# Mutations in a nanobody directed at a bacterial DUF4242 protein

The nanobody covered a surface of helices and loops on its target, a bacterial DUF4242 domain-containing protein. On this surface, leucine, isoleucine, proline and phenylalanine side chains lay among charged residues and stretches of exposed backbone. All structures and binding outcomes described here were computed predictions, and none was measured experimentally.

Target sequence: MDRYVVERTLPGAGSLSEQELHDISAKSNEVLAGMDDIAWVESYVTDDKLYCVYEADDPAQIEQHAAEGGFPCDRVSAVRGTISPESGR

Starting nanobody: QVQLVESGGGVVQPGRSLRLSCAASGFTDSILAMGWYRQAPGKQRELVASIVVSSGRTNYADSVKGRFTISRDNSKNTMYLQMNSLKPEDTAVYYCATGVWHGSRLDTYWGQGTQVTVSS

The two are predicted to dock like this:
């Protein structure tokens, strides 16, 4: 599977409480348990945007999933590599 | 099926007030958060105000704090933006937006926009 970063606008995302974020995660895990074609890895929540990380075998699956979700302001980026403090050692 | 309908835009003199409305309909899942964005000609769209539906927690851009108030009528699924002490720099198209979480996916819905013009 290849990895993708999907950007989504959510008004007030940074104002979600820990309990609200927990509830979203629990619901997402329940829904994803029945899905084989896209795997949710994690999401980063900022002031009004989410950076969601998915894995999929076919980038068309990611683009279809993103397109069904909203307006064209969303962005899908294929992950080409990762760097970290560990990679500099 | 899902619709966001803005209303309340117009032309006003500096120092006056306007109230924008955003009526949301056709949603089958819970709306997580709602907000107002604006875009002036030649500029990027910017968040003006937001409200988290479950808690009612609000957030405002610094440029509108103390002048604008976001609120929501839970019974009508309608969001409002009260805009007081309007300035020419508030001139923009104002967009209503909602975020809906469908388990593994966030859907963001946008209205068509309503023009606000502040000029003498």
């Amino acid at each position: 599977m290849d990895r993708y970063v999907v950007e989504r606008t959510l008004p007030g995302a940074g104002s979600l409480s820990e309990q609200e974020l927990h509830d979203i995660s629990a619901k997402s895990n329940e829904v994803l348990a029945g899905m084989d074609d896209i795997a949710w890895v994690e999401s980063y929540v900022t002031d009004d945007k989410l950076y969601c990380v998915y894995e999929a075998d076919d980038p068309a699956q990611i683009e279809q999933h993103a397109a069904e979700g909203g307006f064209p302001c969303d962005r899908v980026s294929a992950v080409r590599g990762t760097i970290s403090p560990e990679s500099g050692r | 099926q899902v619709q966001l309908v803005e209303s309340g835009g117009g032309v006003v003199q500096p120092g006056r007030s306007l109230r924008l409305s955003c009526a949301a309909s056709g949603f089958t899942d819970s709306i997580l958060a709602m907000g107002w964005y604006r875009q002036a000609p030649g500029k990027q769209r910017e968040l003006v105000a937001s409200i988290v539906v479950s808690s009612g927690r609000t957030n405002y851009a610094d440029s509108v704090k103390g002048r604008f108030t976001i609120s929501r009528d839970n019974s009508k699924n309608t969001m409002y933006l009260q805009m007081n002490s309007l300035k020419p720099e508030d001139t923009a198209v104002y967009y209503c937006a909602t975020g809906v979480w469908h388990g593994s996916r966030l859907d963001t819905y946008w209205g068509q926009g309503t023009q606000v013009t502040v000029s003498s």

Initially, the binder's first two complementarity-determining loops, CDR1 and CDR2, lay against target L10, P11, S15, L16 and E20. CDR3 reached target R8 to L10, I24 and the helix end around E68, while the framework met target T9, P11, D48 and F71. Each step introduced mutations into the template, meaning the best binder found up to that point.

## S104D and D107T

In CDR3, S104 only grazed target S28, V31 and H65, and D107 lay at the edge of target E68 and G69. Together, the mutations were predicted to stabilize the complex, and both entered the template. D104 rested against target K27, although near the like charge of E30, and T107 hydrogen-bonded to the backbone of target G70. Binder L106 gained target F71 but lost its bond to R8. Moving an acidic group away from a glutamate and toward a lysine may have helped, but neither mutation was tested alone.

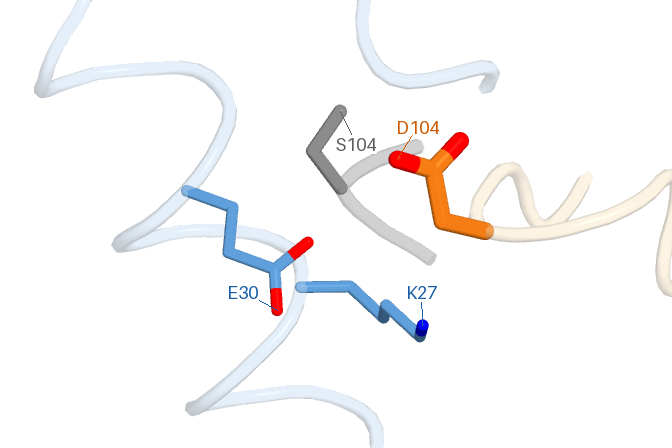
S104D beside target K27 and E30, with the old binder laid onto the new pose (old side chain gray, new one orange, target residues blue). Each close-up shows one of several predicted models, with close polar atoms joined by dashes; some don't hold up in repeat predictions, and the text doesn't count them.

## V52Y and T107Y

V52 in CDR2 sat against target G12, S15 and L16, while T107 bonded to target G70. The variant came out far behind in the prediction. It could not be placed reliably on the target, so crowding by the larger tyrosines was only a possible explanation.

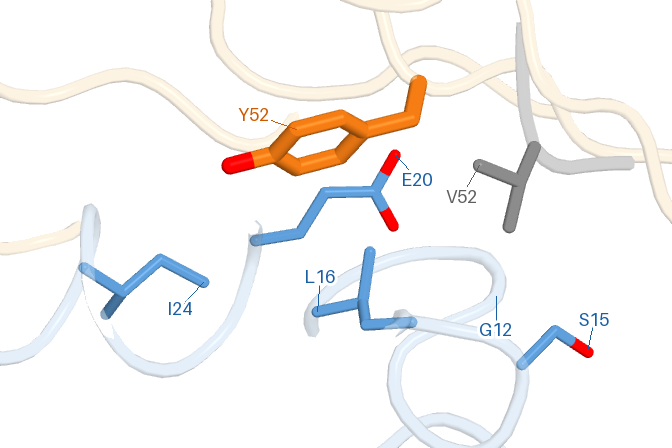
V52Y with target G12, S15, L16, E20 and I24.

## A33S, G99A, R105L and T108V

A33 in CDR1 and G99 in CDR3 both brushed the target loop around P11. R105 engaged target E68 and G69, and T108 bonded to the backbone of target T9 and touched P72. This set was computed to be favorable and was carried forward. S33 hydrogen-bonded to the backbone of target P11, L105 reached target V31, and V108 covered target P11 and F71, while A99 remained peripheral. A closer polar and nonpolar fit around the proline was a plausible cause, though no single mutation could be credited.

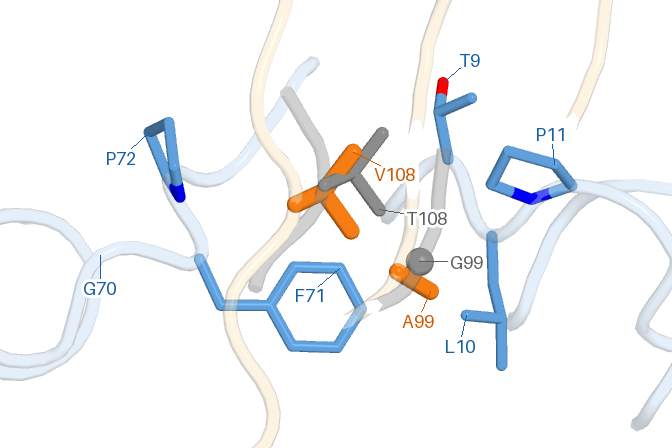
T108V and G99A with target T9 to P11 and G70 to P72.

## M34I, R57Y, A97V and W101L

M34 in CDR1 and A97 in CDR3 scarcely reached target P11. R57 in CDR2 bonded to the backbone of target S15, and W101 in CDR3 lay over target I24 and K27. The combination was predicted to weaken binding. V97 now met target P11 and L101 met target D23 and K27, but Y57 lacked the hydrogen bond, and I34 stayed marginal. Lost nonpolar packing probably outweighed the gains, since L101 missed target I24 and binder L32 and V52 left target L16.

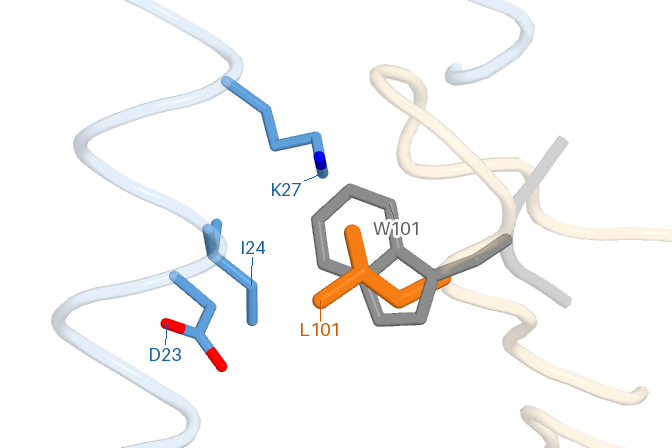
W101L with target D23, I24 and K27.

## D104E

D104 lay against target K27 and close to E30. Lengthening it left predicted binding essentially unchanged, and the template kept aspartate. E104 had the same neighbors, suggesting that the exact reach of the acid mattered little.

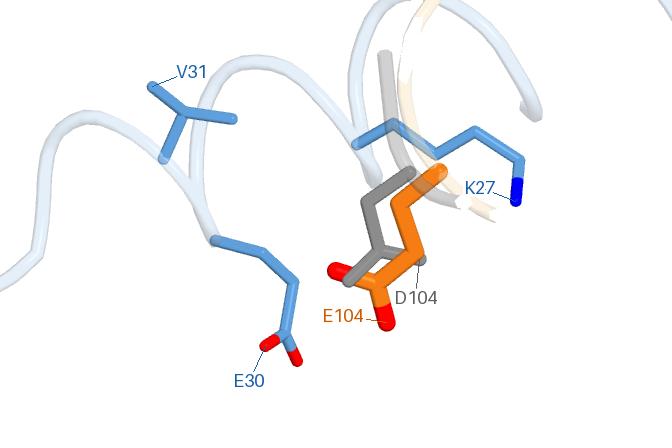
D104E with target K27, E30 and V31.

## D104W

The same aspartate beside target K27 was next exchanged for tryptophan. This was expected to reduce affinity sharply. W104 leaned on target E30 and no longer touched K27. Given that glutamate was tolerated, the likely problem was the loss of an acid near the lysine, the bulk of the ring, or both.

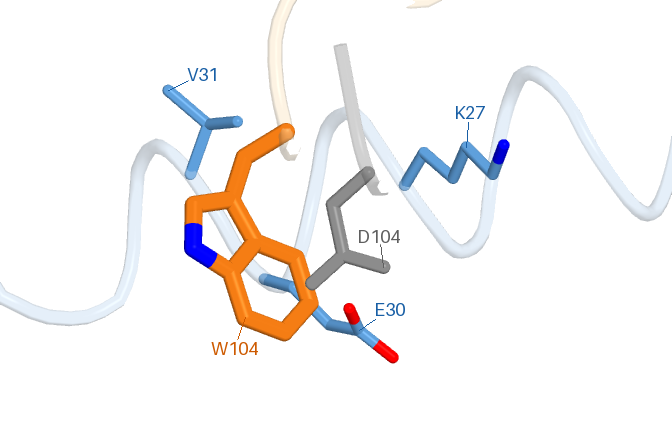
D104W with target K27, E30 and V31.

## L106F

L106 in CDR3 nestled against target L10 and I24. Phenylalanine here was computed to be unfavorable. It kept target L10 and reached L50 but gave up I24, while binder V108 lost target F71. The rigid ring apparently fitted this nonpolar patch less well than leucine did.

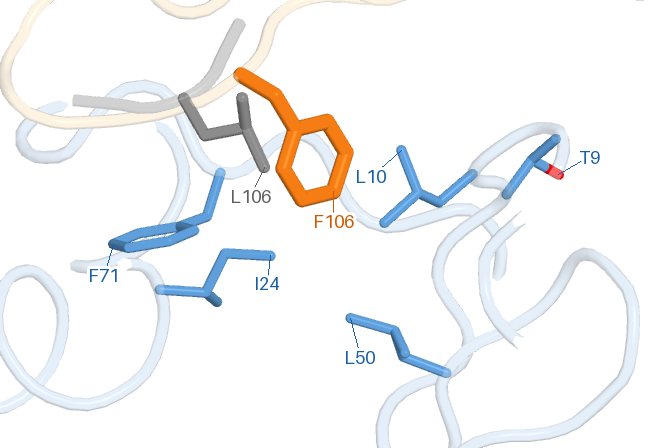
L106F with target T9, L10, I24, L50 and F71.

## G103R

G103 in CDR3 hydrogen-bonded through its backbone to target K27. Arginine came out ahead in the prediction and joined the template. R103 itself made no consistent contact with the target. However, the backbone of binder D104 took over the bond to target K27, and binder L106 formed a main-chain hydrogen bond with target G69. The benefit may therefore have come indirectly, through the shape of the loop.

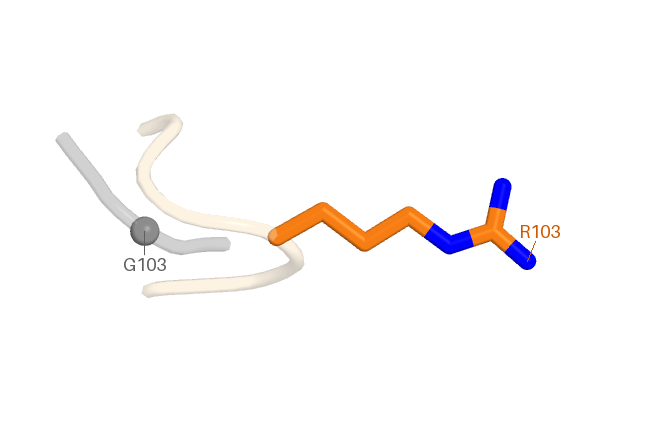
G103R, with the old binder laid onto the new pose and no target residue near enough to draw.

## G35W, R57Q, L105Q and T107S

G35 in CDR1 and T107 lay at the fringes of target P11 and G70, respectively, while R57 touched target S15 and L105 touched target G69. The mutations were predicted to destabilize the complex severely. No dependable arrangement emerged, so contacts could not explain the result, although a tryptophan may have found little room in place of glycine.

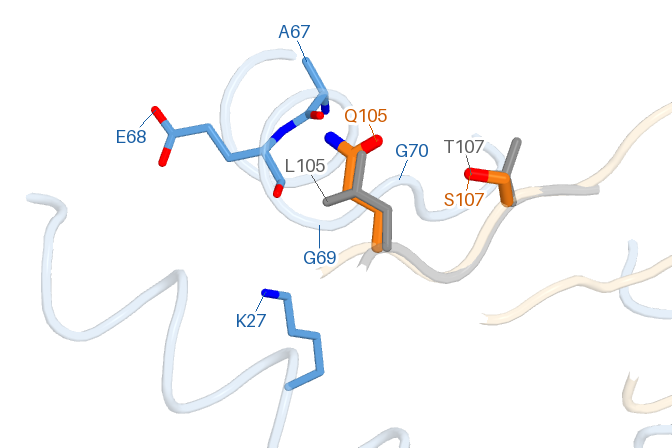
L105Q and T107S near target K27 and A67 to G70, with the variant laid onto the earlier design's pose.

## L32R and V108L

Binder L32 in CDR1 contacted target L16 and E20, and V108 sat against target P11 and P72. The prediction placed this pair far behind the template. R32 formed a salt bridge with target E20 but left L16, and L108 traded target P72 for T9. CDR3 also lost its backbone bonds to target K27 and G69. The new charge pair seemingly could not offset the disturbed fit, whichever mutation caused it.

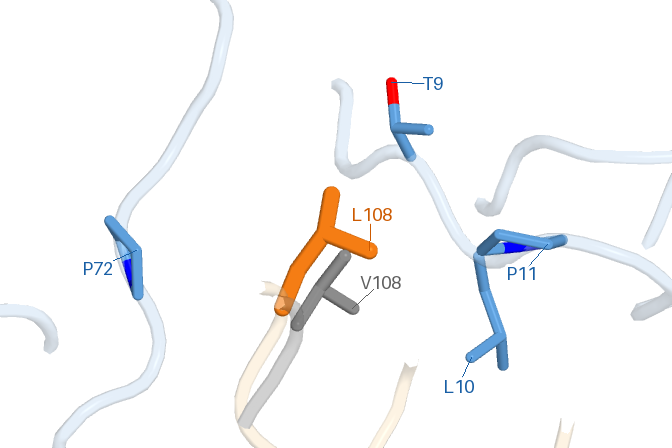
V108L with target T9, L10, P11 and P72.

## S33L

S33 touched target P11 and hydrogen-bonded to its backbone. Leucine was predicted to weaken binding greatly. It reached target L10, G12 and L16 but had no hydroxyl to keep the bond, and binder V52 and R57 lost target G12 and S15, respectively. The site thus appeared to suit a small residue, with added nonpolar bulk displacing its neighbors.

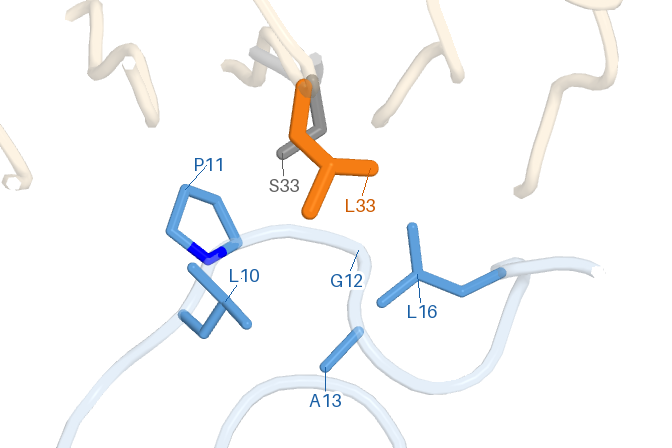
S33L with target L10 to A13 and L16.

## L105Q and L106Q

L105 rested on target G69, while L106 contacted target I24 and F71 and paired its backbone with target G69 and F71. The glutamines were expected to reduce affinity. Q105 had no stable partner, and Q106 touched target K27, G69 and F71 without the backbone pairing or the I24 contact. A polar amide probably suited the patch beneath position 106 poorly, though its effect was not isolated.

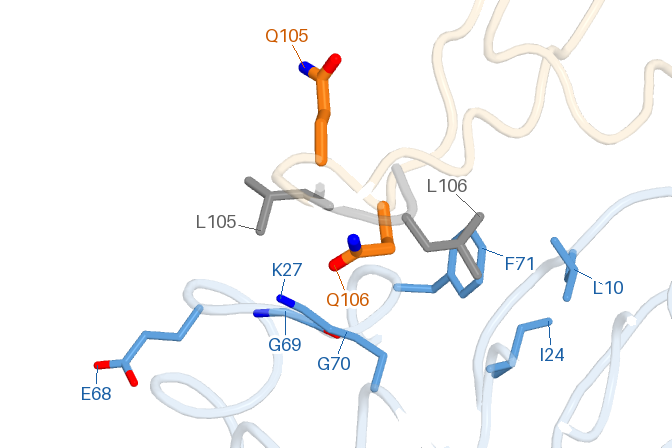
L106Q and L105Q with target L10, I24, K27 and E68 to F71.

## V108N

V108 lay against target P11 and P72. Its replacement by asparagine was computed to be strongly unfavorable. N108 retained only target P72, and binder L106 lost its main-chain bond to target G69. Because the side chains are similar in size, the result suggested that the proline rings favored a nonpolar partner.

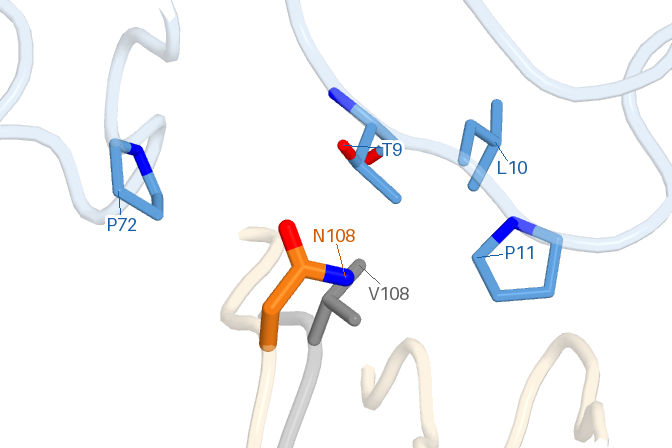
V108N with target T9, L10, P11 and P72.

## L105K

L105 touched target G69 at the end of a helix. Lysine was predicted to strengthen binding and was adopted into the template. K105 hydrogen-bonded to the backbone of target A67 and ran along E68, G69 and G70. The C-terminal end of a helix exposes carbonyl oxygens, which likely welcomed a flexible, positively charged donor.

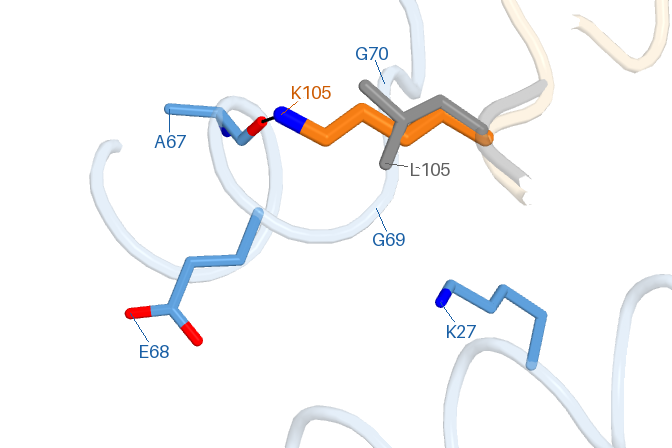
L105K with target K27 and A67 to G70.

## D104Y and L106S

In this template, D104 formed a salt bridge with target K27, and L106 still engaged target I24, G69 and F71. A large loss of affinity was expected from changing both. The binder shifted, bringing Y104 onto target S28, V31 and H65 and the backbone of S106 to target R8. Removing the charge pair and the nonpolar contacts together may have unseated CDR3.

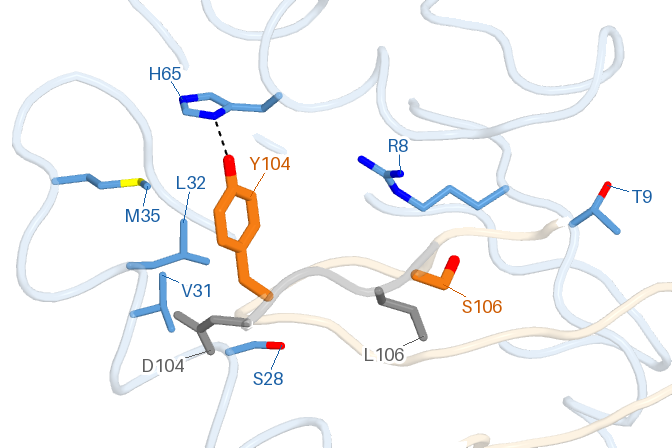
L106S and D104Y near target R8, T9, S28, V31 and H65, with the old binder laid onto the new pose.

## K105R, L106Q, T107L and V108F

Along this CDR3 stretch, K105 bonded to target A67, L106 covered target I24 and F71, T107 skimmed target G70, and V108 met target P11 and P72. The variant fell far behind in the prediction, with no trustworthy placement from which to read contacts. The result was consistent with earlier steps that altered L106 or V108, but could not be assigned to either.

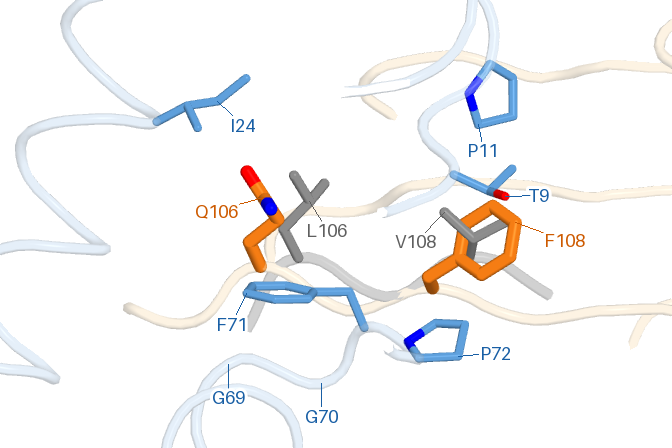
L106Q and V108F with target T9, P11, I24 and G69 to P72.

## R57T, W101F, D104S and K105R

R57 touched target S15, W101 spanned target D23, I24 and K27, D104 paired with target K27, and K105 lay along target A67 to G70. These mutations were predicted to destabilize the complex markedly. T57 kept target S15, but F101 retained only target K27, and S104 could not form the salt bridge. R105 bonded to the backbone of target A67 and E68 without the lysine's packing. Several losses across CDR3 probably added up.

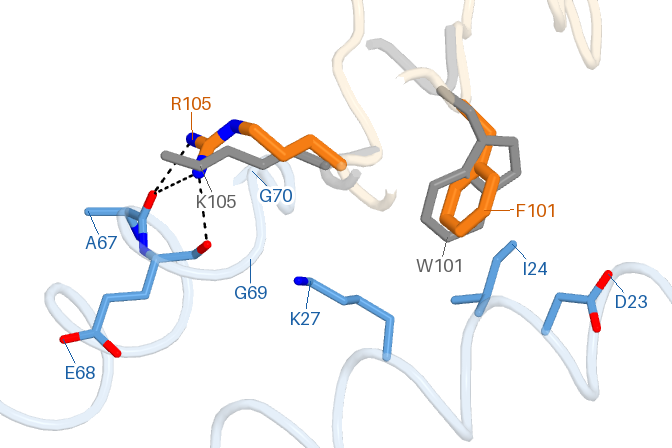
K105R and W101F with target D23, I24, K27 and A67 to G70.

## The design carrying A33S, G99A, G103R, S104D, R105K, D107T and T108V

The best design was the template obtained with L105K. It came out far ahead of the starting nanobody in the prediction, and its interface was modelled with confidence.

Final nanobody: QVQLVESGGGVVQPGRSLRLSCAASGFTDSILSMGWYRQAPGKQRELVASIVVSSGRTNYADSVKGRFTISRDNSKNTMYLQMNSLKPEDTAVYYCATAVWHRDKLTVYWGQGTQVTVSS

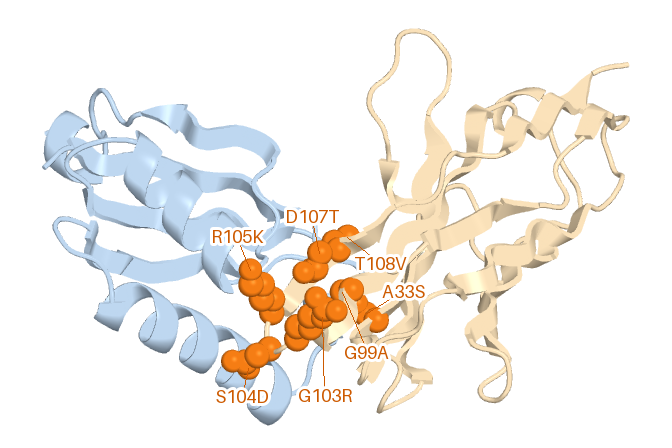
The whole final complex, with the target pale blue, the binder pale orange and side chains that differ from the start as orange spheres.

The predictions favored a CDR3 with moderately sized aliphatic residues at its center: leucine at 106 against target I24 and F71, its backbone paired with the target's, and valine at 108 against target P11 and P72. Around these they favored an acid at 104 beside target K27, lysine at 105 at the helix end, and a small hydrogen-bond donor at 33 facing target P11. Arginine at 103 was also favorable, apparently indirectly.

Binder W101 on target I24, and binder L32 and V52 on target L16, appeared worth keeping, although they were changed only alongside other positions. Binder Y37, L47, S54 and W110 completed the interface and were not varied. The predictions argued against aromatic bulk at 104 or 106, a larger nonpolar residue at 33, and a polar side chain at 108 or, less certainly, at 106.